# Mutating a minibinder against a bacterial YkgJ family protein

A surface that mixes aromatic rings, small hydrophobic residues and charges poses an awkward chemical problem: a binder has to cover the greasy parts without burying polar groups unpaired. The target here, a bacterial YkgJ family cysteine cluster protein, offered such a surface to a helical minibinder of 73 residues.

Target sequence: MTVHDISTMKSGSIEQKISRARNLWANHGERLSVLPEVSLLLNRYREELSESRRLMDELGLVALCSTCSSEVDIGGCCGSGIEDWYDEILLLLNLMLDVDIPERRFDRRVCLFLGPEGCRIWARYHFCVNYLCPGIIASLEPRDLALLRAQSGKELFLCWELENRLKQELV

Starting binder: MTKEERLERVANAKNLEEFSEREFELMVFLNEEILKASGGDQSKAKLTFILLHFASVKILEKLLETGVIKDKN

Folding the sequences together gives this model.
Amino acid sequence: MTVHDISTMKSGSIEQKISRARNLWANHGERLSVLPEVSLLLNRYREELSESRRLMDELGLVALCSTCSSEVDIGGCCGSGIEDWYDEILLLLNLMLDVDIPERRFDRRVCLFLGPEGCRIWARYHFCVNYLCPGIIASLEPRDLALLRAQSGKELFLCWELENRLKQELV
Amino acid sequence: MTKEERLERVANAKNLEEFSEREFELMVFLNEEILKASGGDQSKAKLTFILLHFASVKILEKLLETGVIKDKN
Repeated sequence: MTVHDISTMKSGSIEQKISRARNLWANHGERLSVLPEVSLLLNRYREELSESRRLMDELGLVALCSTCSSEVDIGGCCGSGIEDWYDEILLLLNLMLDVDIPERRFDRRVCLFLGPEGCRIWARYHFCVNYLCPGIIASLEPRDLALLRAQSGKELFLCWELENRLKQELV
Repeated sequence: MTKEERLERVANAKNLEEFSEREFELMVFLNEEILKASGGDQSKAKLTFILLHFASVKILEKLLETGVIKDKN
């Protein structure tokens, strides 16, 4: 059994999950956004997302990551079907970050969310945040890799906390 | 390209450059095994993955601190 199989069995198609996320946003978005605990976590998450982007920039990895992601034939990380790992809570989180959710592929062979300049969403599934393609790993000094992964860990943990809090508030 | 096609390509790699894709498929496999071990519970799977992520950072930091691995410059 794969992550893809489990996700599909429990939550339906990516189209259905996007629809549910938009409904949750429409029905609960303003209320959720002003809850003190959610607002605090959301602000911290925005800060860590920005720091992750800044660090990728400082290390010269933004263009390399964008190029690698689209190279499906050499094991690019953004292959078709990765979008099925997303659930409506993670998609809702993107809407709360004021990020639109793509509903049409730029390239039929890759992830729904991949655009010509990289991933089009901010709150990403943990595999997507964690995976570094071989070209990126080869370009990094071990100390810089440790810094990048430490920052990625902060992003991942805040995303996880925020997802759980949103689920609690939507029960 | 499907996951199955990627796995077949990695399994047929004949040199180091072809092995670069093997790491991706191993990471996909690890992610799938963690979810399975979590009984399909995404929150538990994500937390497990995050804890392993932090553990790998601590290991890397320790290897650098002790000099077992070194920066290139």

All structures and outcomes below were computed rather than measured, so they are plausible but untested predictions. Each mutant was made from, and compared with, the best design up to that point, the incumbent.

## p.Leu64Phe

The predicted effect of p.Leu64Phe was strongly negative. Leu64, on the binder's third helix, had rested against target Pro142, whereas the mutant could not be placed reliably on the target. A rigid ring may have been too bulky for this spot.

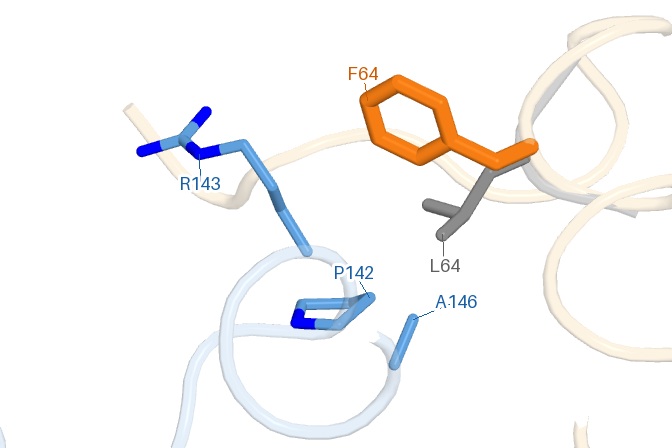
The p.Leu64Phe site, with the old side chain in gray, the new one in orange, and target Pro142, Arg143 and Ala146 in blue. Only one of the repeated predictions is pictured each time, with dashes for its possible hydrogen bonds; a bond that most other predictions lack is treated as absent in the text.

## p.Gln42Trp

Computed binding fell sharply with p.Gln42Trp. Binder Gln42 had only grazed target Tyr125, yet tryptophan left no trustworthy model of the complex. So slight a contact does not explain the loss, although the large indole may have lacked room.

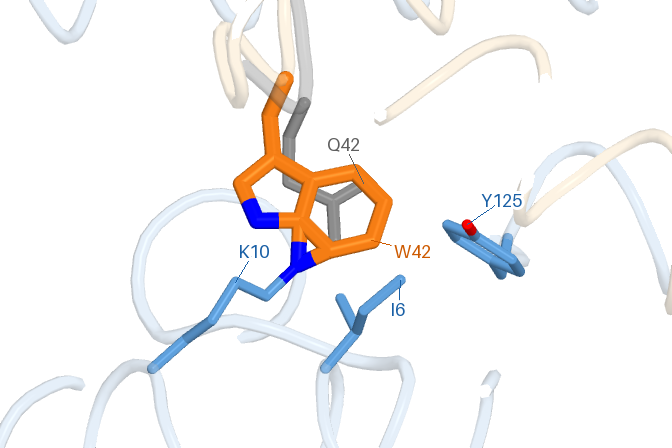
The p.Gln42Trp site beside target Ile6, Lys10 and Tyr125.

## p.Phe49Glu

The p.Phe49Glu mutant was inferior by the score. Phe49, on the binder's third helix, had packed against target His126 and Asn130. Glutamate stayed against His126 and hydrogen-bonded to it, but lost Asn130, while binder Asn31 lost its hydrogen bonds to target Tyr125 and His126. New contacts elsewhere, including a hydrogen bond from binder His53 to target Ser152, apparently did not repay trading a ring for a charge.

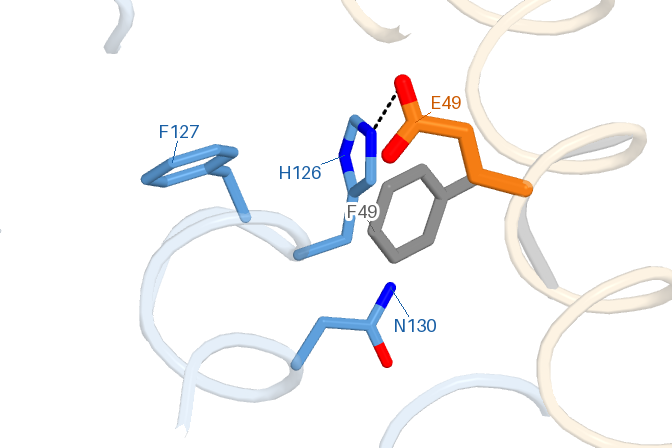
The p.Phe49Glu mutation with target His126, Phe127 and Asn130.

## p.Gly40Ala

Adding a methyl group through p.Gly40Ala was expected to hurt. Glycine and alanine, early in the binder's third helix, both merely brushed target Lys10, so the contacts offered no explanation.

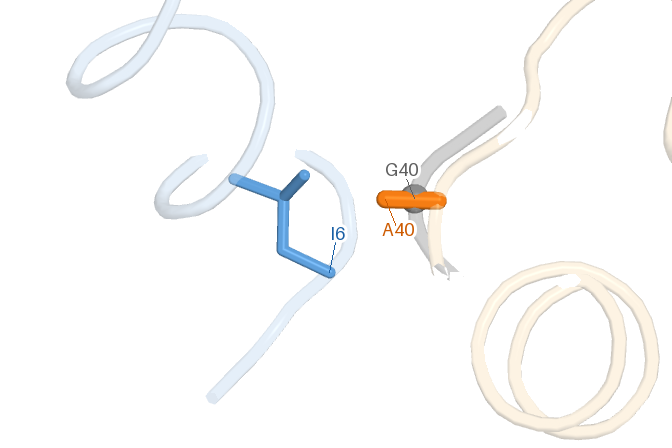
The p.Gly40Ala site near target Ile6.

## p.Ile50Lys

The p.Ile50Lys mutation was predicted to be severely damaging. Binder Ile50 had nestled against target Leu156, Phe157 and Trp160, and with lysine no dependable binding arrangement emerged. The likely cause was the cost of stripping water from a charged amine in so hydrophobic a patch.

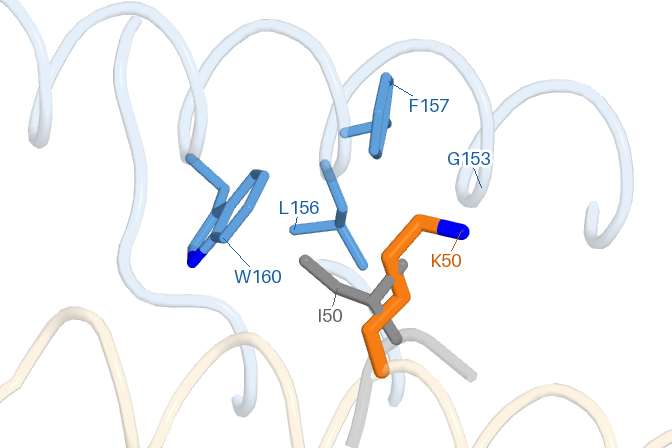
The p.Ile50Lys mutation among target Gly153, Leu156, Phe157 and Trp160.

## p.Arg6Met

Computed binding was essentially unchanged by p.Arg6Met, which was not kept. Neither residue at this position in the binder's first helix made a lasting contact with the target, consistent with the neutral result.

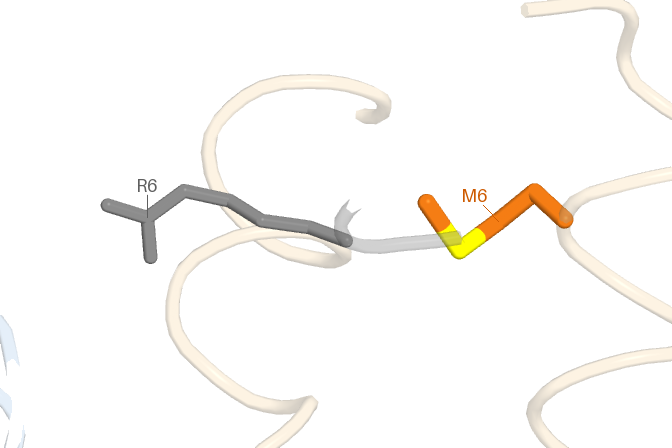
The p.Arg6Met site, with the old binder laid onto the new pose and no target residue close enough to draw.

## p.Leu60Phe

With p.Leu60Phe, the predicted effect was negative. Leu60, on the binder's third helix, had lain against target Leu145 and Ala146. Phenylalanine kept both and also reached target Pro142, but binder His53 lost its packing against target Leu156. The larger ring may have nudged the helix, gaining a local contact at the expense of fit further along.

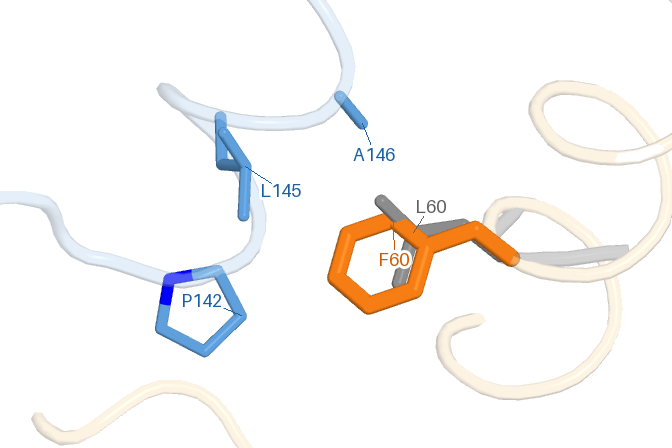
The p.Leu60Phe mutation with target Pro142, Leu145 and Ala146.

## p.Leu47Pro

The p.Leu47Pro mutant was far inferior by the score, leaving the starting design as the incumbent. Binder Leu47 had leaned on target Trp160, and the mutant gave no credible docked structure. Proline lacks the amide hydrogen a helix relies on, so it probably distorted the third helix where it met the target.

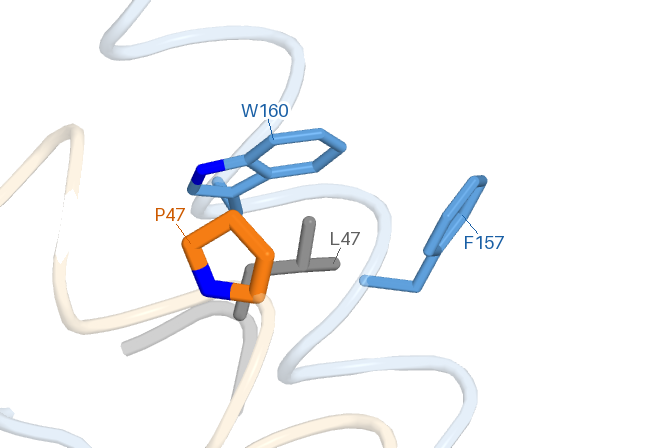
The p.Leu47Pro site beside target Phe157 and Trp160.

## p.Glu23Tyr

Computed binding rose greatly with p.Glu23Tyr, and this mutant became the incumbent. Glu23, on the binder's second helix, had made no persistent target contact, whereas tyrosine packed against target Tyr131 and Pro134. Elsewhere, binder Leu16, Phe19 and Phe49 gained contacts with target Gly135, Pro134 and Phe127, respectively. Aromatic rings sit well against proline and other rings, so the tyrosine plausibly turned an idle position into an anchor that helped seat its helix.

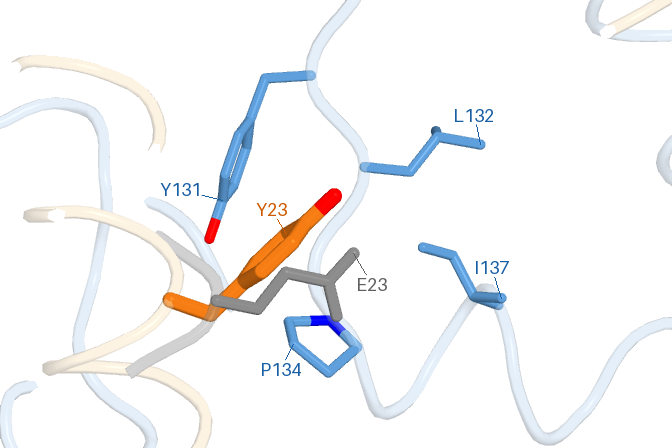
The p.Glu23Tyr mutation with target Tyr131, Leu132, Pro134 and Ile137.

## p.Tyr23Val

Shortening that side chain with p.Tyr23Val was predicted to be damaging, so tyrosine stayed. Valine still touched target Pro134 but no longer reached Tyr131, and a new contact between binder Ile69 and target Pro142 did not compensate. The ring's reach seemed to matter beyond hydrophobicity alone.

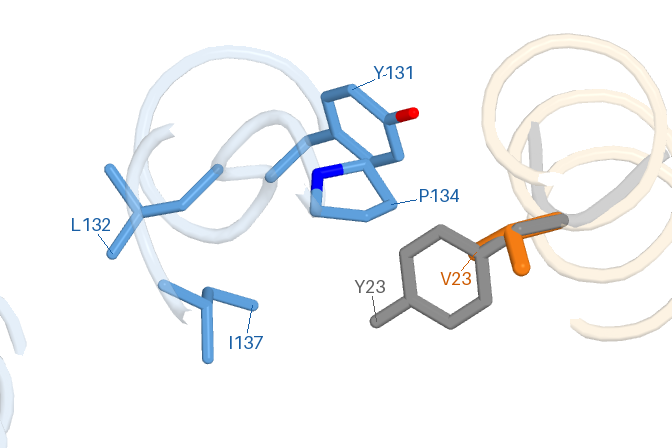
The p.Tyr23Val mutation with target Tyr131, Leu132, Pro134 and Ile137.

## p.Glu21Arg

The charge reversal p.Glu21Arg was expected to hurt. Glu21, on the binder's second helix, had skimmed target Val72 and Gly75, and arginine was just as marginal against target Asp73, Ile74 and Gly75. Binder Lys46 gained packing against target Tyr125, while binder Phe49 lost target Phe127. A small shift in seating may have been responsible, since the local contacts explained little.

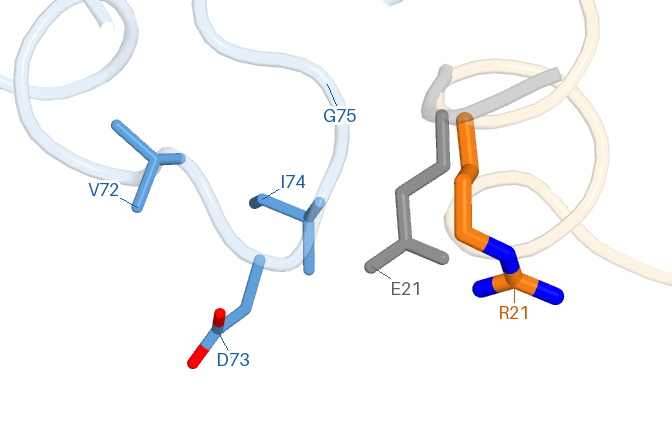
The p.Glu21Arg site beside target Val72, Asp73, Ile74 and Gly75.

## p.Leu64Ser

Computed binding dropped steeply with p.Leu64Ser. Where leucine had packed against target Pro142, serine made only glancing contact with Pro142 and Arg143. The binder's tail also lost hydrogen bonds, from Asp71 to the backbone of target Arg143 and from the Lys72 backbone to target Glu141. With phenylalanine also faring badly, this position appeared to need a medium-sized aliphatic side chain.

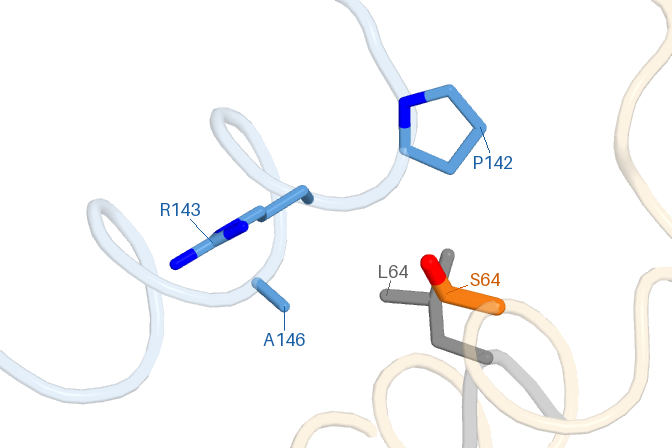
The p.Leu64Ser mutation with target Pro142, Arg143 and Ala146.

## p.Lys46Asn

The predicted effect of p.Lys46Asn was negative. Lys46, on the binder's third helix, had lain against target His126 and formed a salt bridge with target Glu163. Asparagine kept the His126 contact and added a hydrogen bond to it, but gave up the salt bridge. Binder Phe49 also lost target Phe127, and binder His53 lost its hydrogen bond to the backbone of target Gly153. A short, neutral amide apparently could not replace lysine's length and charge.

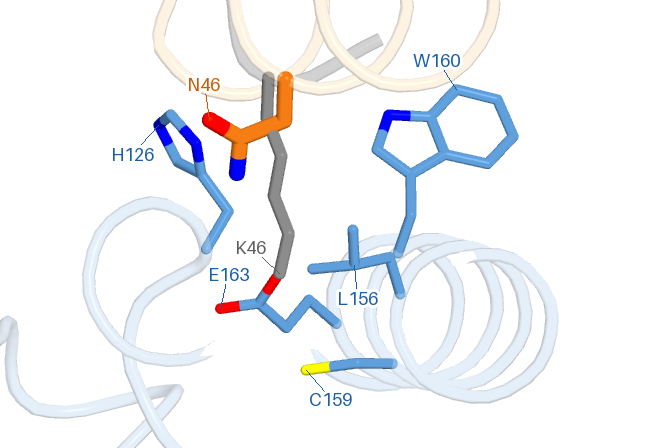
The p.Lys46Asn mutation with target residues including His126, Trp160 and Glu163.

## p.Gly40Glu

The p.Gly40Glu mutant was superior by the score and became the incumbent, carrying Tyr23 with it. Neither glycine nor glutamate held a steady target contact here, but the binder's second helix changed partners. Its Tyr23 gained a hydrogen bond to target Asn130 and packing against target Arg149, its Leu16 moved from target Gly135 to Pro142, and its Phe19 and Ser20 left target Pro134.

The benefit was presumably indirect. Alanine at this position had been unfavorable in the starting design, so simply replacing a flexible glycine seemed an insufficient explanation. The charge may have mattered, but the contacts did not show how.

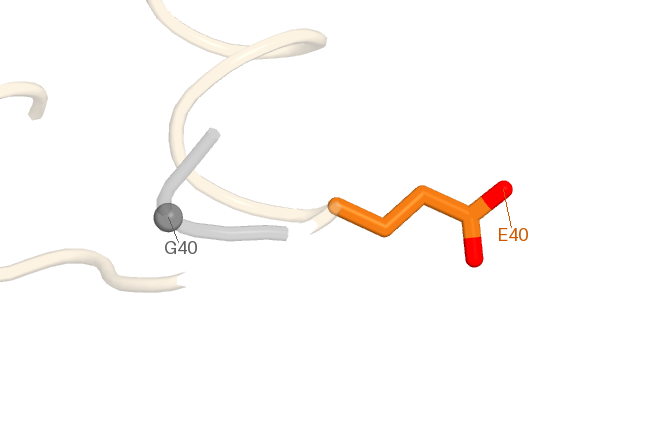
The p.Gly40Glu site, with the old binder laid onto the new pose and no target residue near enough to draw.

## p.Phe54His

The p.Phe54His mutation was predicted to be tolerated, but brought no clear gain and was not retained. Phe54, on the binder's third helix, had covered target Gly153. Histidine made no stable contact, and binder Asn73 lost a hydrogen bond to target Glu141, which suggested that neither interaction contributed much.

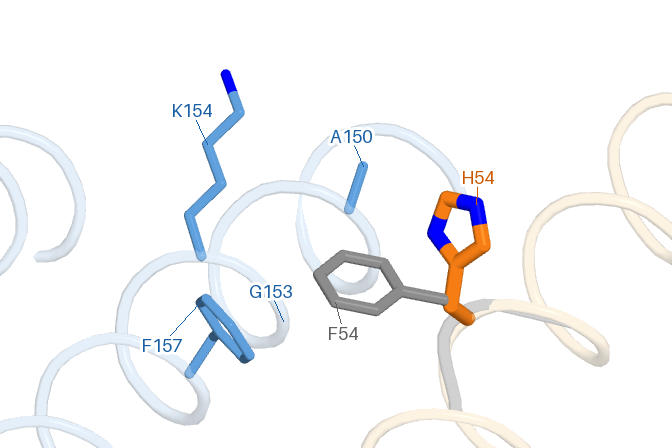
The p.Phe54His site with target Ala150, Gly153, Lys154 and Phe157.

## p.Leu16Met

Computed binding held about level with p.Leu16Met, and the incumbent stood. Both side chains, on the binder's second helix, rested against target Pro142, so this contact seemed to accept either of two similarly sized hydrophobic residues.

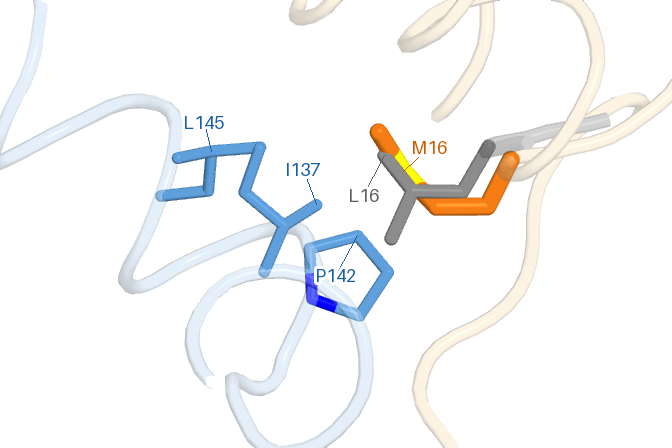
The p.Leu16Met mutation with target Ile137, Pro142 and Leu145.

## The resulting design

The best design overall was p.Glu23Tyr/p.Gly40Glu. It was far superior to the start by the score, and its interface was predicted with confidence.

Final binder: MTKEERLERVANAKNLEEFSERYFELMVFLNEEILKASGEDQSKAKLTFILLHFASVKILEKLLETGVIKDKN

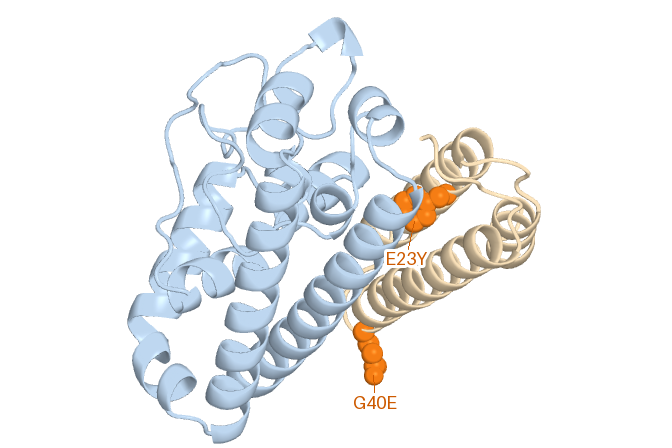
The whole final complex, with the target in pale blue, the binder in pale orange and the p.Glu23Tyr/p.Gly40Glu side chains as orange spheres.

## What this target wants from a binder

The predictions favored a well-fitted hydrophobic face along the binder's third helix. Its Leu47 and Ile50 covered target Phe157 and Trp160, and its aromatic Phe49 met target His126, Phe127, Asn130 and Leu156. Further along, leucines at binder positions 60 and 64 suited the surface formed by target Pro142, Leu145 and Ala146.

On the second helix, the predictions preferred tyrosine at position 23, where it offered both a ring and a hydroxyl. It first packed against target Tyr131 and Pro134, and in the final model engaged target Asn130 and Arg149 instead. Among the charged residues, binder Lys46 was favored opposite target Glu163, and binder Glu40 helped without a steady contact of its own. Binder Asn31, Ser43 and His53 supplied modelled hydrogen bonds and binder Asp71 a salt bridge, though none was tested by mutation. Binder positions 6, 16 and 54 each tolerated the one replacement tried.

The predictions argued against charges at binder positions 49 and 50, proline within the third helix, arginine at 21, alanine at 40, bulky rings at 42, 60 and 64, and shorter side chains in place of Tyr23, Lys46 or Leu64.